Mutating an antibody Fv against a peptidase M15C domain-containing protein

The target is a bacterial peptidase M15C domain-containing protein.

Target sequence: MNALLPAFRLALVLALEQANRETVGKFTNFYAWVIFETYRSQTRQDYLYAQGRTRPGSIVTHTKHSRHTERDAADIVWLDRKGRFHWDGPLVLWQILGHAARTYGLEWGGDWSSFVDLPHIQAKAREVP

Starting Fv, numbered sequentially along each chain: VH: EVQLVESGGGLVQPGGSLRLSCAASEFTYGKKIMSWVRQAPGKGLEWVSVINKTGKTYYADSVKGRFTISRDNSKNTLYLQMNSLRAEDTGVYYCARLYSNYLDYWGQGTLVTVSS VL: DIQMTQSPSSLSASVGDRVTITCQASQDISNKLNWYQQKPGKAPKLLIFDANNLHTGVPSRFSASGSGTDFTFTISSLQPEDIATYYCHQAPGDRMTFGQGTRLEIK

A model of the two together, with the target as the first chain:
């Protein structure tokens, strides 16, 4: 979470707050939308890697290329009342998440034209340091 | 570093069955959209199947009804069950991760030969 | 299904040459075309995604452009390690299609 660009992180938190408000009490067994995993863009990773090397500050990462995507992103899933993570559920449930993501200027993988990715939320533009 | 490793290829008779497996080193398959792509000897790439994060599956027309893509989250393994195999199914089978609309990580492939 | 037609099917060039490969889609796919390299005996490797974006770690001598139906892939100065087959690819409507491939050899 903290390794993501501040603007993306803030938008994501606000989107999840809205999605939770709009989903609570509407679906059996739904407890909350939660961040399951975050992905740092390669541009952001390169920026962090330079800190304490070519940029001022303490070294914050020793990794240059591992486990990254082309954009800051997160997978959002829902938690049931027993604390289990879920990737399932009706499309109308996921559309609440999608609406919230769009409200805060984020791209939702459920809007993709092929092989939709319902948990996926990402920054709309590739970030450049 | 992400590594995808396929296994389970071999020689099989027409009409037979085979199950391919794909293992990943740095992510769980339940969190990723995965694809199978094949390549007949000396030929181009051909898409076979996709499984998305919610478990929805997609198939090329040439394999629909005969092949089943699946995953087992407890073993973190992707599978391709191939039934009613035909000679034209011969080729190298790759597993790959789909991100958005492109395949950004590929395995080394496993050879399937369907011959009498 | 969207058909992807690559040209040429094969190509011989000298080290240092500029190499151009084209890909034509049977209908408008916006900028959603990708390029892969497959060296002999190896798995394919993503080079370029969404028409003109270099994948991480891809040398700057590789570039591409295009939108709609017509796309171009370029190697600005051919190197010996660029011997491979190159494929274009797109994934519309819950299906994927690849071009037939372009085999590149050194003279």
């Amino acid at each position: 979470m903290n390794a993501l660009l501040p603007a993306f992180r803030l938008a994501l938190v606000l989107a999840l707050e809205q999605a939770n408000r709009e989903t609570v009490g509407k679906f059996t067994n739904f407890y909350a939308w939660v961040i399951f995993e975050t992905y740092r863009s390669q541009t952001r990773q390169d920026y962090l890697y330079a800190q304490g090397r070519t940029r001022p500050g303490s070294i914050v990462t020793h990794t240059k290329h591992s486990r990254h995507t082309e954009r800051d992103a997160a997978d959002i899933v829902w938690l049931d009342r027993k604390g289990r993570f879920h990737w399932d559920g009706p499309l109308v449930l996921w559309q609440i998440l999608g609406h919230a993501a769009r409200t805060y200027g984020l791209e939702w993988g459920g809007d993709w034209s092929s092989f939709v990715d319902l948990p996926h939320i990402q920054a709309k533009a590739r970030e450049v340091p | 570093e992400v590594q995808l490793v396929e296994s389970g290829g071999g020689l099989v008779q027409p009409g037979g069955s085979l199950r391919l497996s794909c293992a990943a080193s740095e992510f769980t398959y339940g969190k990723k959209i995965m694809s199978w792509v094949r390549q007949a000897p000396g030929k181009g790439l051909e898409w076979v199947s996709v499984i998305n994060k919610t478990g929805k599956t997609y198939y090329a027309d040439s394999v629909k009804g005969r092949f089943t893509i699946s995953r087992d989250n407890s073993k973190n393994t992707l599978y391709l069950q191939m039934n009613s195999l035909r000679a034209e199914d011969t080729g190298v089978y790759y597993c790959a991760r789909l991100y958005s609309n492109y395949l950004d990580y590929w395995g080394q492939g496993t050879l399937v030969t369907v011959s009498s | 299904d969207i058909q992807m037609t690559q040209s040429p099917s094969s190509l011989s060039a000298s080290v240092g040459d500029r190499v151009t490969i084209t890909c034509q889609a049977s209908q408008d796919i916006s900028n959603k075309l990708n390029w892969y390299q497959q060296k002999p005996g190896k798995a394919p490797k993503l080079l370029i995604f969404d028409a003109n974006n270099l994948h991480t770690g891809v040398p700057s001598r590789f570039s591409a452009s295009g939108s709609g139906t017509d796309f171009t892939f370029t190697i600005s100065s051919l190197q010996p390690e660029d011997i491979a087959t190159y494929y274009c690819h797109q994934a519309p409507g819950d299906r994927m299609t690849f071009g037939q491939g372009t085999r590149l050899e050194i003279k």

Every structure described, and every gain, loss or lack of change in binding, is a computational estimate rather than a measurement.

The first trial mutates H:asparagine 52 to aspartate (H: and L: mark the binder's heavy and light chains; unprefixed residues are the target's). Predicted affinity stands about level with that of the starting design, which remains the current lead. In CDR-H2, H:Asn52 only grazes Val116, and the aspartate has no steady partner. Hydrogen bonds lost and gained elsewhere may offset each other.

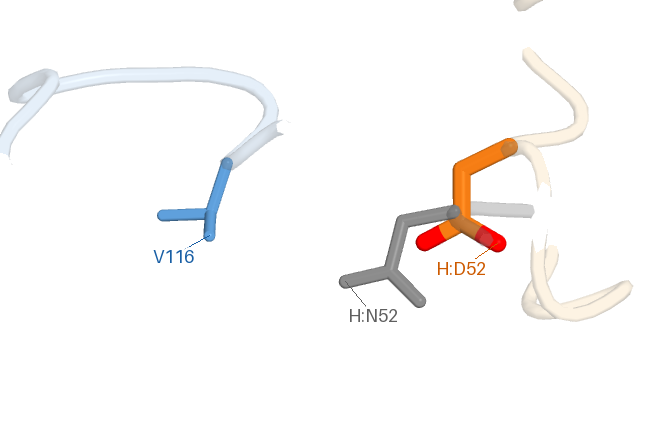
H:Asn52 to aspartate beside Val116, with the old side chain gray, the new one orange and the target blue. The close-ups each come from a single predicted structure, whose polar contacts are dashed; the text follows the consensus of the predictions, so the two can differ.

The next trial combines H:lysine 53 to tyrosine, H:tyrosine 58 to arginine, H:serine 100 to alanine and L:leucine 54 to arginine. Owing to these mutations, the modelled complex weakens greatly, and no reliable pose emerges. In the current lead, H:Lys53 forms salt bridges with Asp75 and Asp117, H:Tyr58 rests against Phe115, H:Ser100 meets Trp112, and L:Leu54 brushes Arg126. Removing the charge that serves two aspartates is a plausible cause, but it is not tested alone.

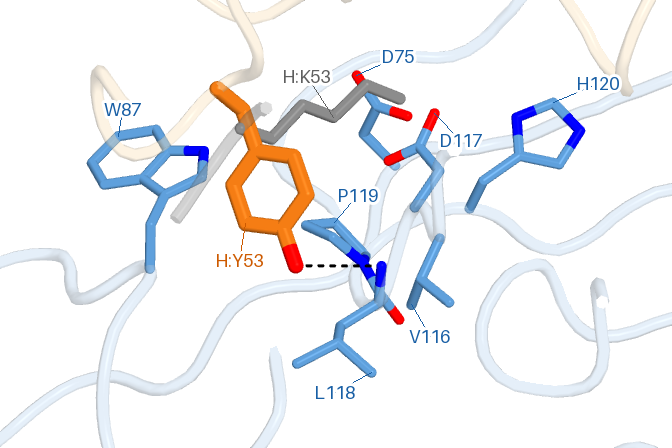
H:Lys53 to tyrosine, with Asp75, Trp87, Asp117 and Pro119 among the surrounding residues.

For H:threonine 54 to asparagine, the predicted effect on affinity is beneficial. The threonine in CDR-H2 lightly touches Trp87 and Leu118, the asparagine only Trp87. Around Phe115, L:Gly93 gains a backbone hydrogen bond, while H:Trp47, L:Ala91 and L:Asp94 lose contacts. These exchanges do not clearly explain the gain. The variant becomes the current lead.

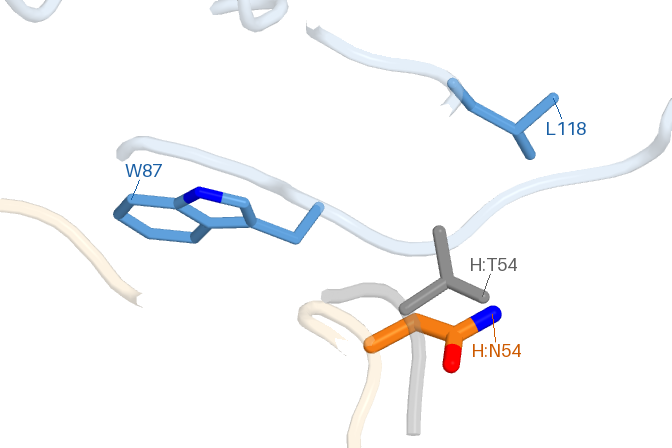
H:Thr54 to asparagine near Trp87 and Leu118.

Another trial joins H:phenylalanine 27 to isoleucine, H:tyrosine 58 to leucine, H:arginine 97 to lysine and L:aspartate 94 to serine. In terms of binding the target, these presumably make the binder far inferior to the current lead. No dependable pose is found. Two aromatic rings are removed, that of H:Phe27 against Arg67 and that of H:Tyr58 against Phe115, whereas H:Arg97 and L:Asp94 made only marginal contacts. Lost packing may contribute, though no single mutation can be blamed.

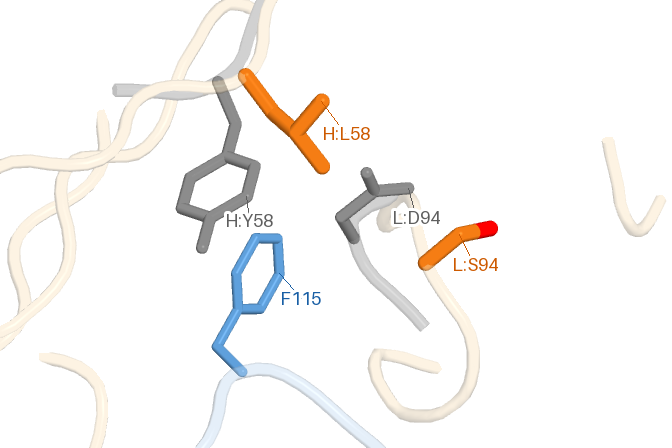
H:Tyr58 to leucine and L:Asp94 to serine near Phe115, overlaid on the earlier pose.

The variant with H:glycine 30 to methionine, H:valine 50 to glycine, H:serine 100 to leucine and L:arginine 95 to asparagine shows greatly reduced predicted binding. Its placement on the target is uncertain. H:Gly30 and L:Arg95 were peripheral, but H:Val50 packed against Phe115, and H:Ser100 lay against Trp112 with its backbone hydrogen-bonded to Ser114. Glycine could leave a cavity and leucine could crowd its neighbors; this trial cannot separate the effects.

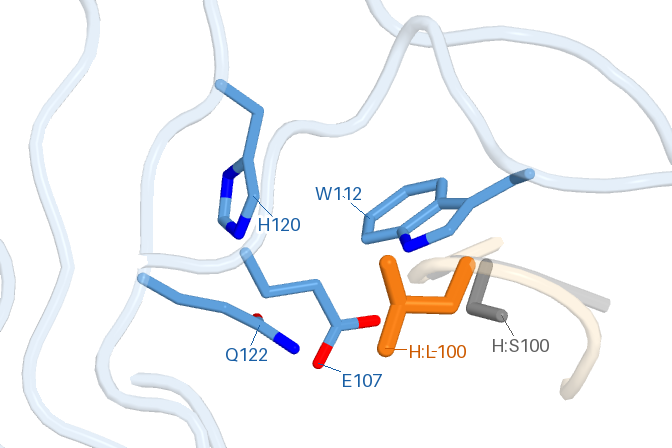
H:Ser100 to leucine among Glu107, Trp112, His120 and Gln122, overlaid on the earlier pose.

What H:glycine 30 to glutamine does to predicted binding is essentially nothing. A faint contact with Phe36 and Glu37 gives way to a faint one with Trp87, and L:Ala91 regains its packing on Phe115. This CDR-H1 position apparently has room for a side chain, but the mutation is not kept.

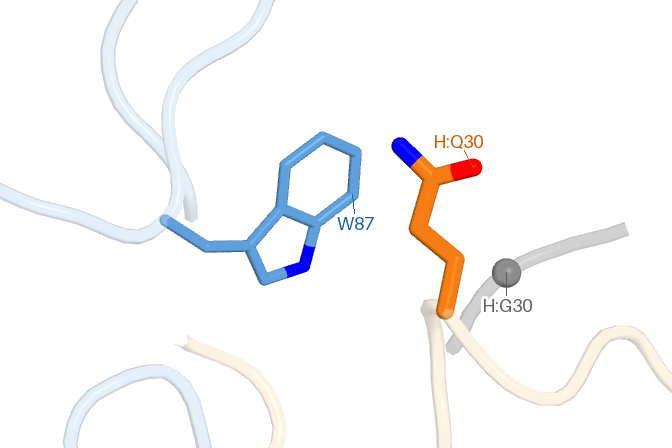
H:Gly30 to glutamine near Trp87, with the old binder overlaid on the new pose.

Predicted affinity after H:isoleucine 33 to valine stands below that of the current lead. The isoleucine in CDR-H1 packs against Asp117, which valine, one carbon smaller, scarcely reaches. H:Trp47 and L:Ala91 regain contact with Phe115, while L:Gly93 loses its hydrogen bond there. The extra reach of isoleucine seems to matter, and it stays.

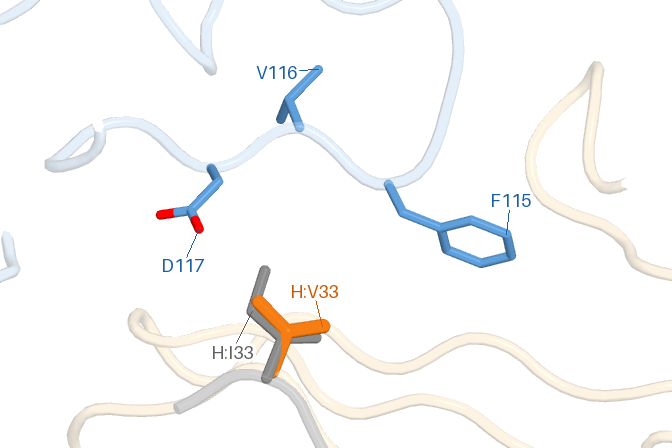
H:Ile33 to valine beside Phe115, Val116 and Asp117.

Owing to H:serine 100 to leucine, now made alone, the modelled complex weakens sharply. No credible pose remains to replace the serine's contacts with Trp112 and Ser114. This CDR-H3 site probably has too little room for a branched hydrophobic side chain. The mutation could by itself account for the loss in the earlier combination containing it.

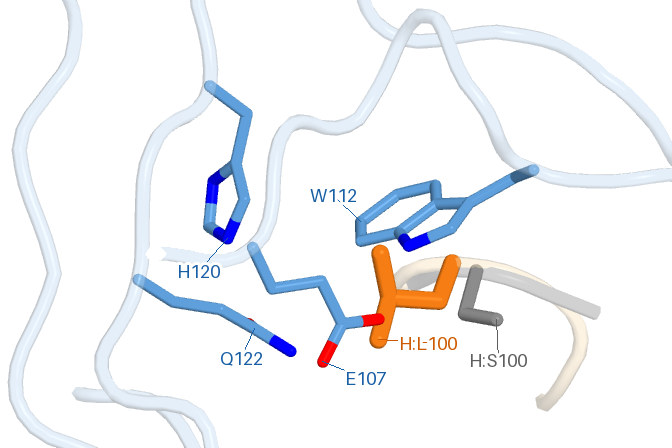
H:Ser100 to leucine near Trp112 and His120, overlaid on the earlier pose.

For H:asparagine 52 to threonine, no appreciable effect on affinity is expected. In the current lead, H:Asn52 hydrogen-bonds to the backbone of Val116, whereas threonine merely grazes that residue. The bond thus appears dispensable when another small, neutral, polar residue takes its place. Asparagine is retained.

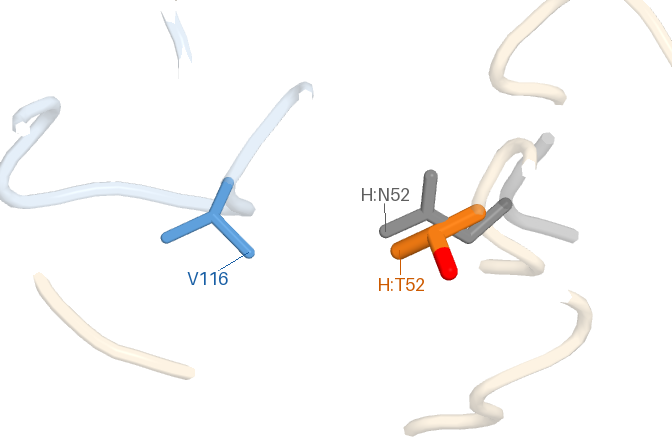
H:Asn52 to threonine beside Val116.

In terms of binding the target, H:valine 50 to tyrosine presumably makes the binder much inferior to the current lead. The valine in CDR-H2 packs against Phe115, alongside H:Tyr58, H:Leu98 and L:Met96; with tyrosine, the binder finds no convincing pose. The large ring likely takes space that Phe115 needs.

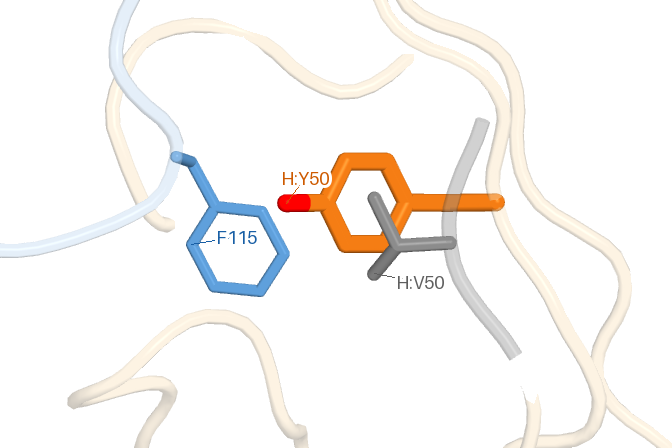
H:Val50 to tyrosine beside Phe115.

The variant with H:phenylalanine 27 to tyrosine, H:tyrosine 29 to glutamate, H:asparagine 52 to phenylalanine and H:asparagine 54 to isoleucine shows much poorer predicted binding. It has no trustworthy pose. The original residues contacted Arg67, Phe36 and Glu37, the Val116 backbone, and Trp87, respectively. Glutamate could be repelled by Glu37, and phenylalanine could crowd Val116, but neither possibility is isolated.

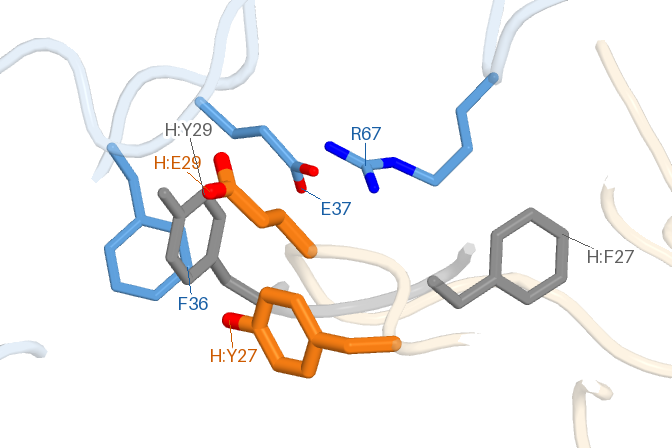
H:Phe27 to tyrosine and H:Tyr29 to glutamate with Phe36, Glu37 and Arg67, overlaid on the earlier pose.

What H:asparagine 52 to aspartate does to predicted binding, now in a lead carrying H:Asn54, is reduce it greatly. The hydrogen bond to the Val116 backbone disappears and the pose shifts. Threonine lost that bond harmlessly, so the negative charge, close to Asp117, may be responsible. Since aspartate was tolerated alongside H:Thr54, any such penalty seems to depend on how the loop sits. A neutral result need not carry over to a new background.

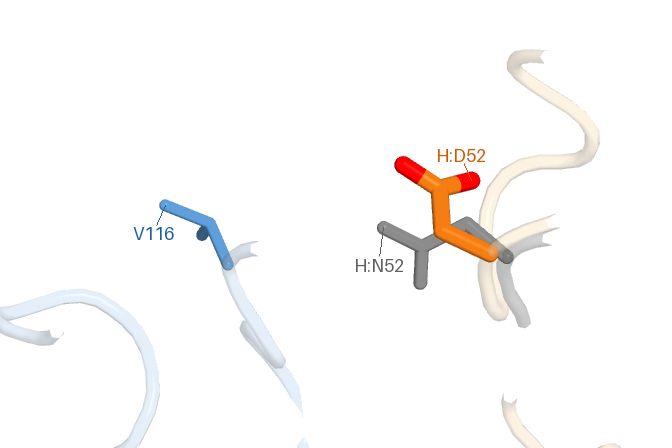
H:Asn52 to aspartate beside Val116.

Predicted affinity after H:phenylalanine 27 to glutamine stands above that of the current lead. The ring's packing against Arg67 is lost, and glutamine has no steady contact of its own. However, neighboring H:Glu26 gains a salt bridge with Arg67, L:Ala91 packs on Phe115, and the L:Asp94 backbone bonds to Ser114, while L:Gly93 loses its bond to Phe115. The benefit is probably indirect, perhaps because removing the ring lets CDR-H1 settle differently. This variant becomes the current lead.

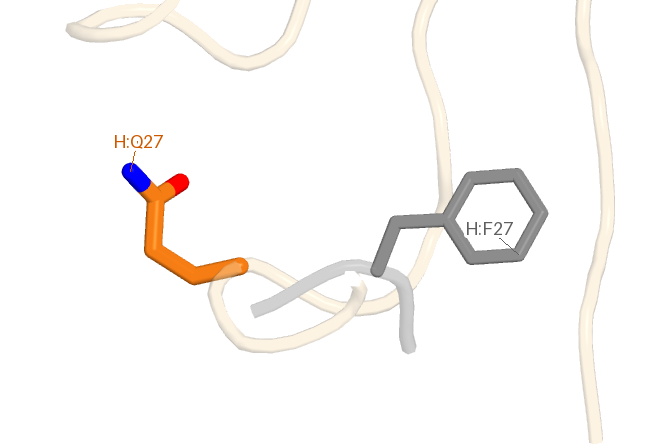
H:Phe27 to glutamine, with the old binder overlaid on the new pose and no target residue close enough to draw.

Owing to L:leucine 54 to phenylalanine, the modelled complex weakens. The backbone of this CDR-L2 leucine hydrogen-bonds to Arg126; phenylalanine instead packs against Ser66 and Arg67 in a shifted pose. H:Glu26 loses its salt bridge, and L:Thr56 loses Gln42 and Glu70. The new packing apparently fails to repay these losses, so leucine stays.

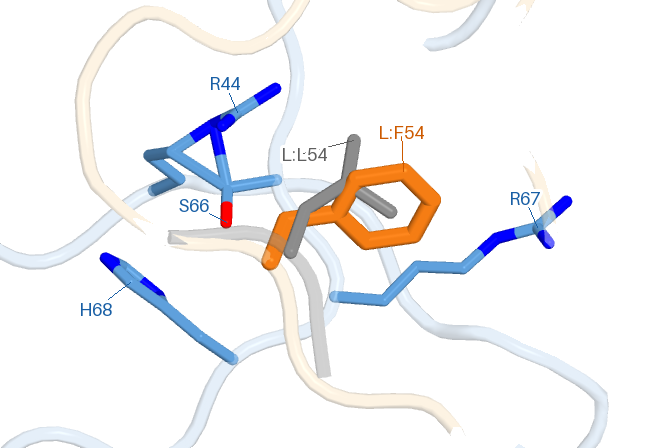
L:Leu54 to phenylalanine near Arg44, Ser66, Arg67 and His68, with the old binder overlaid on the new pose.

For H:glycine 30 to glutamine, H:lysine 31 to alanine, H:lysine 32 to arginine and L:arginine 95 to isoleucine together, the predicted effect on affinity is beneficial. The pose shifts, and H:Gln30 packs against Trp87. H:Ala31 keeps the lysine's contact with Trp87 and adds Phe36. H:Arg32 preserves the salt bridge with Glu37 but gives up Tyr39, while L:Ile95 remains peripheral. Elsewhere, H:Trp47 regains Phe115, although the H:Glu26 salt bridge and the H:Tyr99 hydrogen bond to Gln122 are lost. A closer fit of CDR-H1 to the aromatic surface may explain the gain, but no mutation earns individual credit; H:Gln30 alone was neutral in an earlier lead. All four are carried forward.

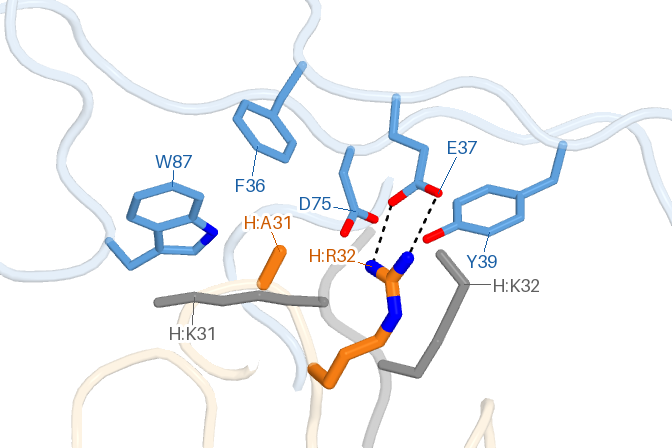
H:Lys31 to alanine and H:Lys32 to arginine near Phe36, Glu37, Tyr39 and Trp87.

A further trial combines H:valine 50 to phenylalanine, H:lysine 53 to isoleucine, L:threonine 56 to leucine and L:alanine 91 to arginine. In terms of binding the target, these presumably leave the binder far inferior to the current lead. No reliable pose is obtained. H:Val50 and L:Ala91 both packed against Phe115, where larger residues may not fit, and isoleucine cannot replace the salt bridges of H:Lys53. L:Thr56 had no steady contact. The individual costs remain unresolved.

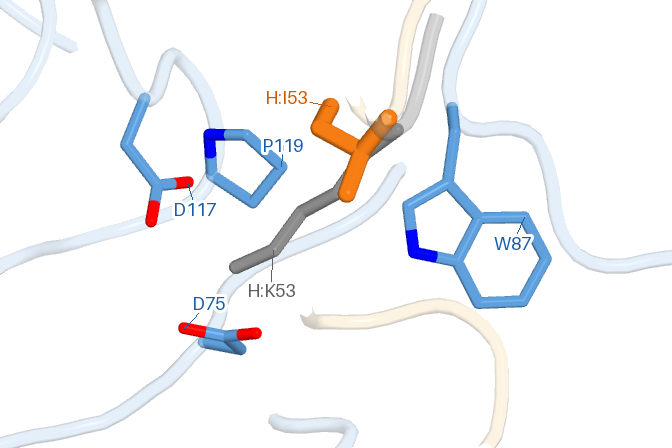
H:Lys53 to isoleucine among Asp75, Trp87, Asp117 and Pro119, overlaid on the earlier pose.

The best design overall carries H:Gln27, H:Gln30, H:Ala31, H:Arg32, H:Asn54 and L:Ile95. It is predicted to bind far better than the start, with a confidently modelled interface.

Final Fv: VH: EVQLVESGGGLVQPGGSLRLSCAASEQTYQARIMSWVRQAPGKGLEWVSVINKNGKTYYADSVKGRFTISRDNSKNTLYLQMNSLRAEDTGVYYCARLYSNYLDYWGQGTLVTVSS VL: DIQMTQSPSSLSASVGDRVTITCQASQDISNKLNWYQQKPGKAPKLLIFDANNLHTGVPSRFSASGSGTDFTFTISSLQPEDIATYYCHQAPGDIMTFGQGTRLEIK

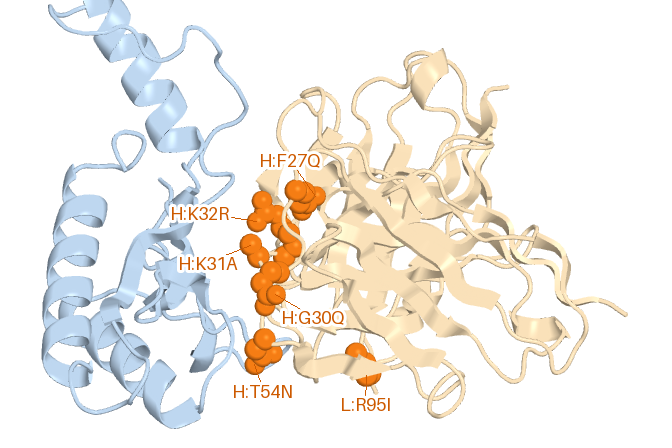
The final complex, with the target pale blue, the binder pale orange and the mutated side chains as orange spheres.

The predictions favor a binder that encloses Phe115 with hydrophobic side chains from H:Trp47, H:Val50, H:Tyr58, H:Leu98, L:Ala91 and L:Met96, while the CDR-L3 backbone hydrogen-bonds to Ser114. Positive charges meet the target's acids, H:Lys53 at Asp75 and Asp117 and H:Arg32 at Glu37, although neither is tested alone. H:Gln30 and H:Ala31 cover Trp87, and H:Tyr99 rests against Tyr39 and His120.

At the individually tested sites, the predictions favor the reach of isoleucine at H:33, a small residue at H:100, a neutral polar one at H:52, glutamine over phenylalanine at H:27 and asparagine over threonine at H:54. They disfavor added bulk at H:50 or H:100, shortening H:Ile33, phenylalanine at L:54, and aspartate at H:52 when H:Asn54 is present.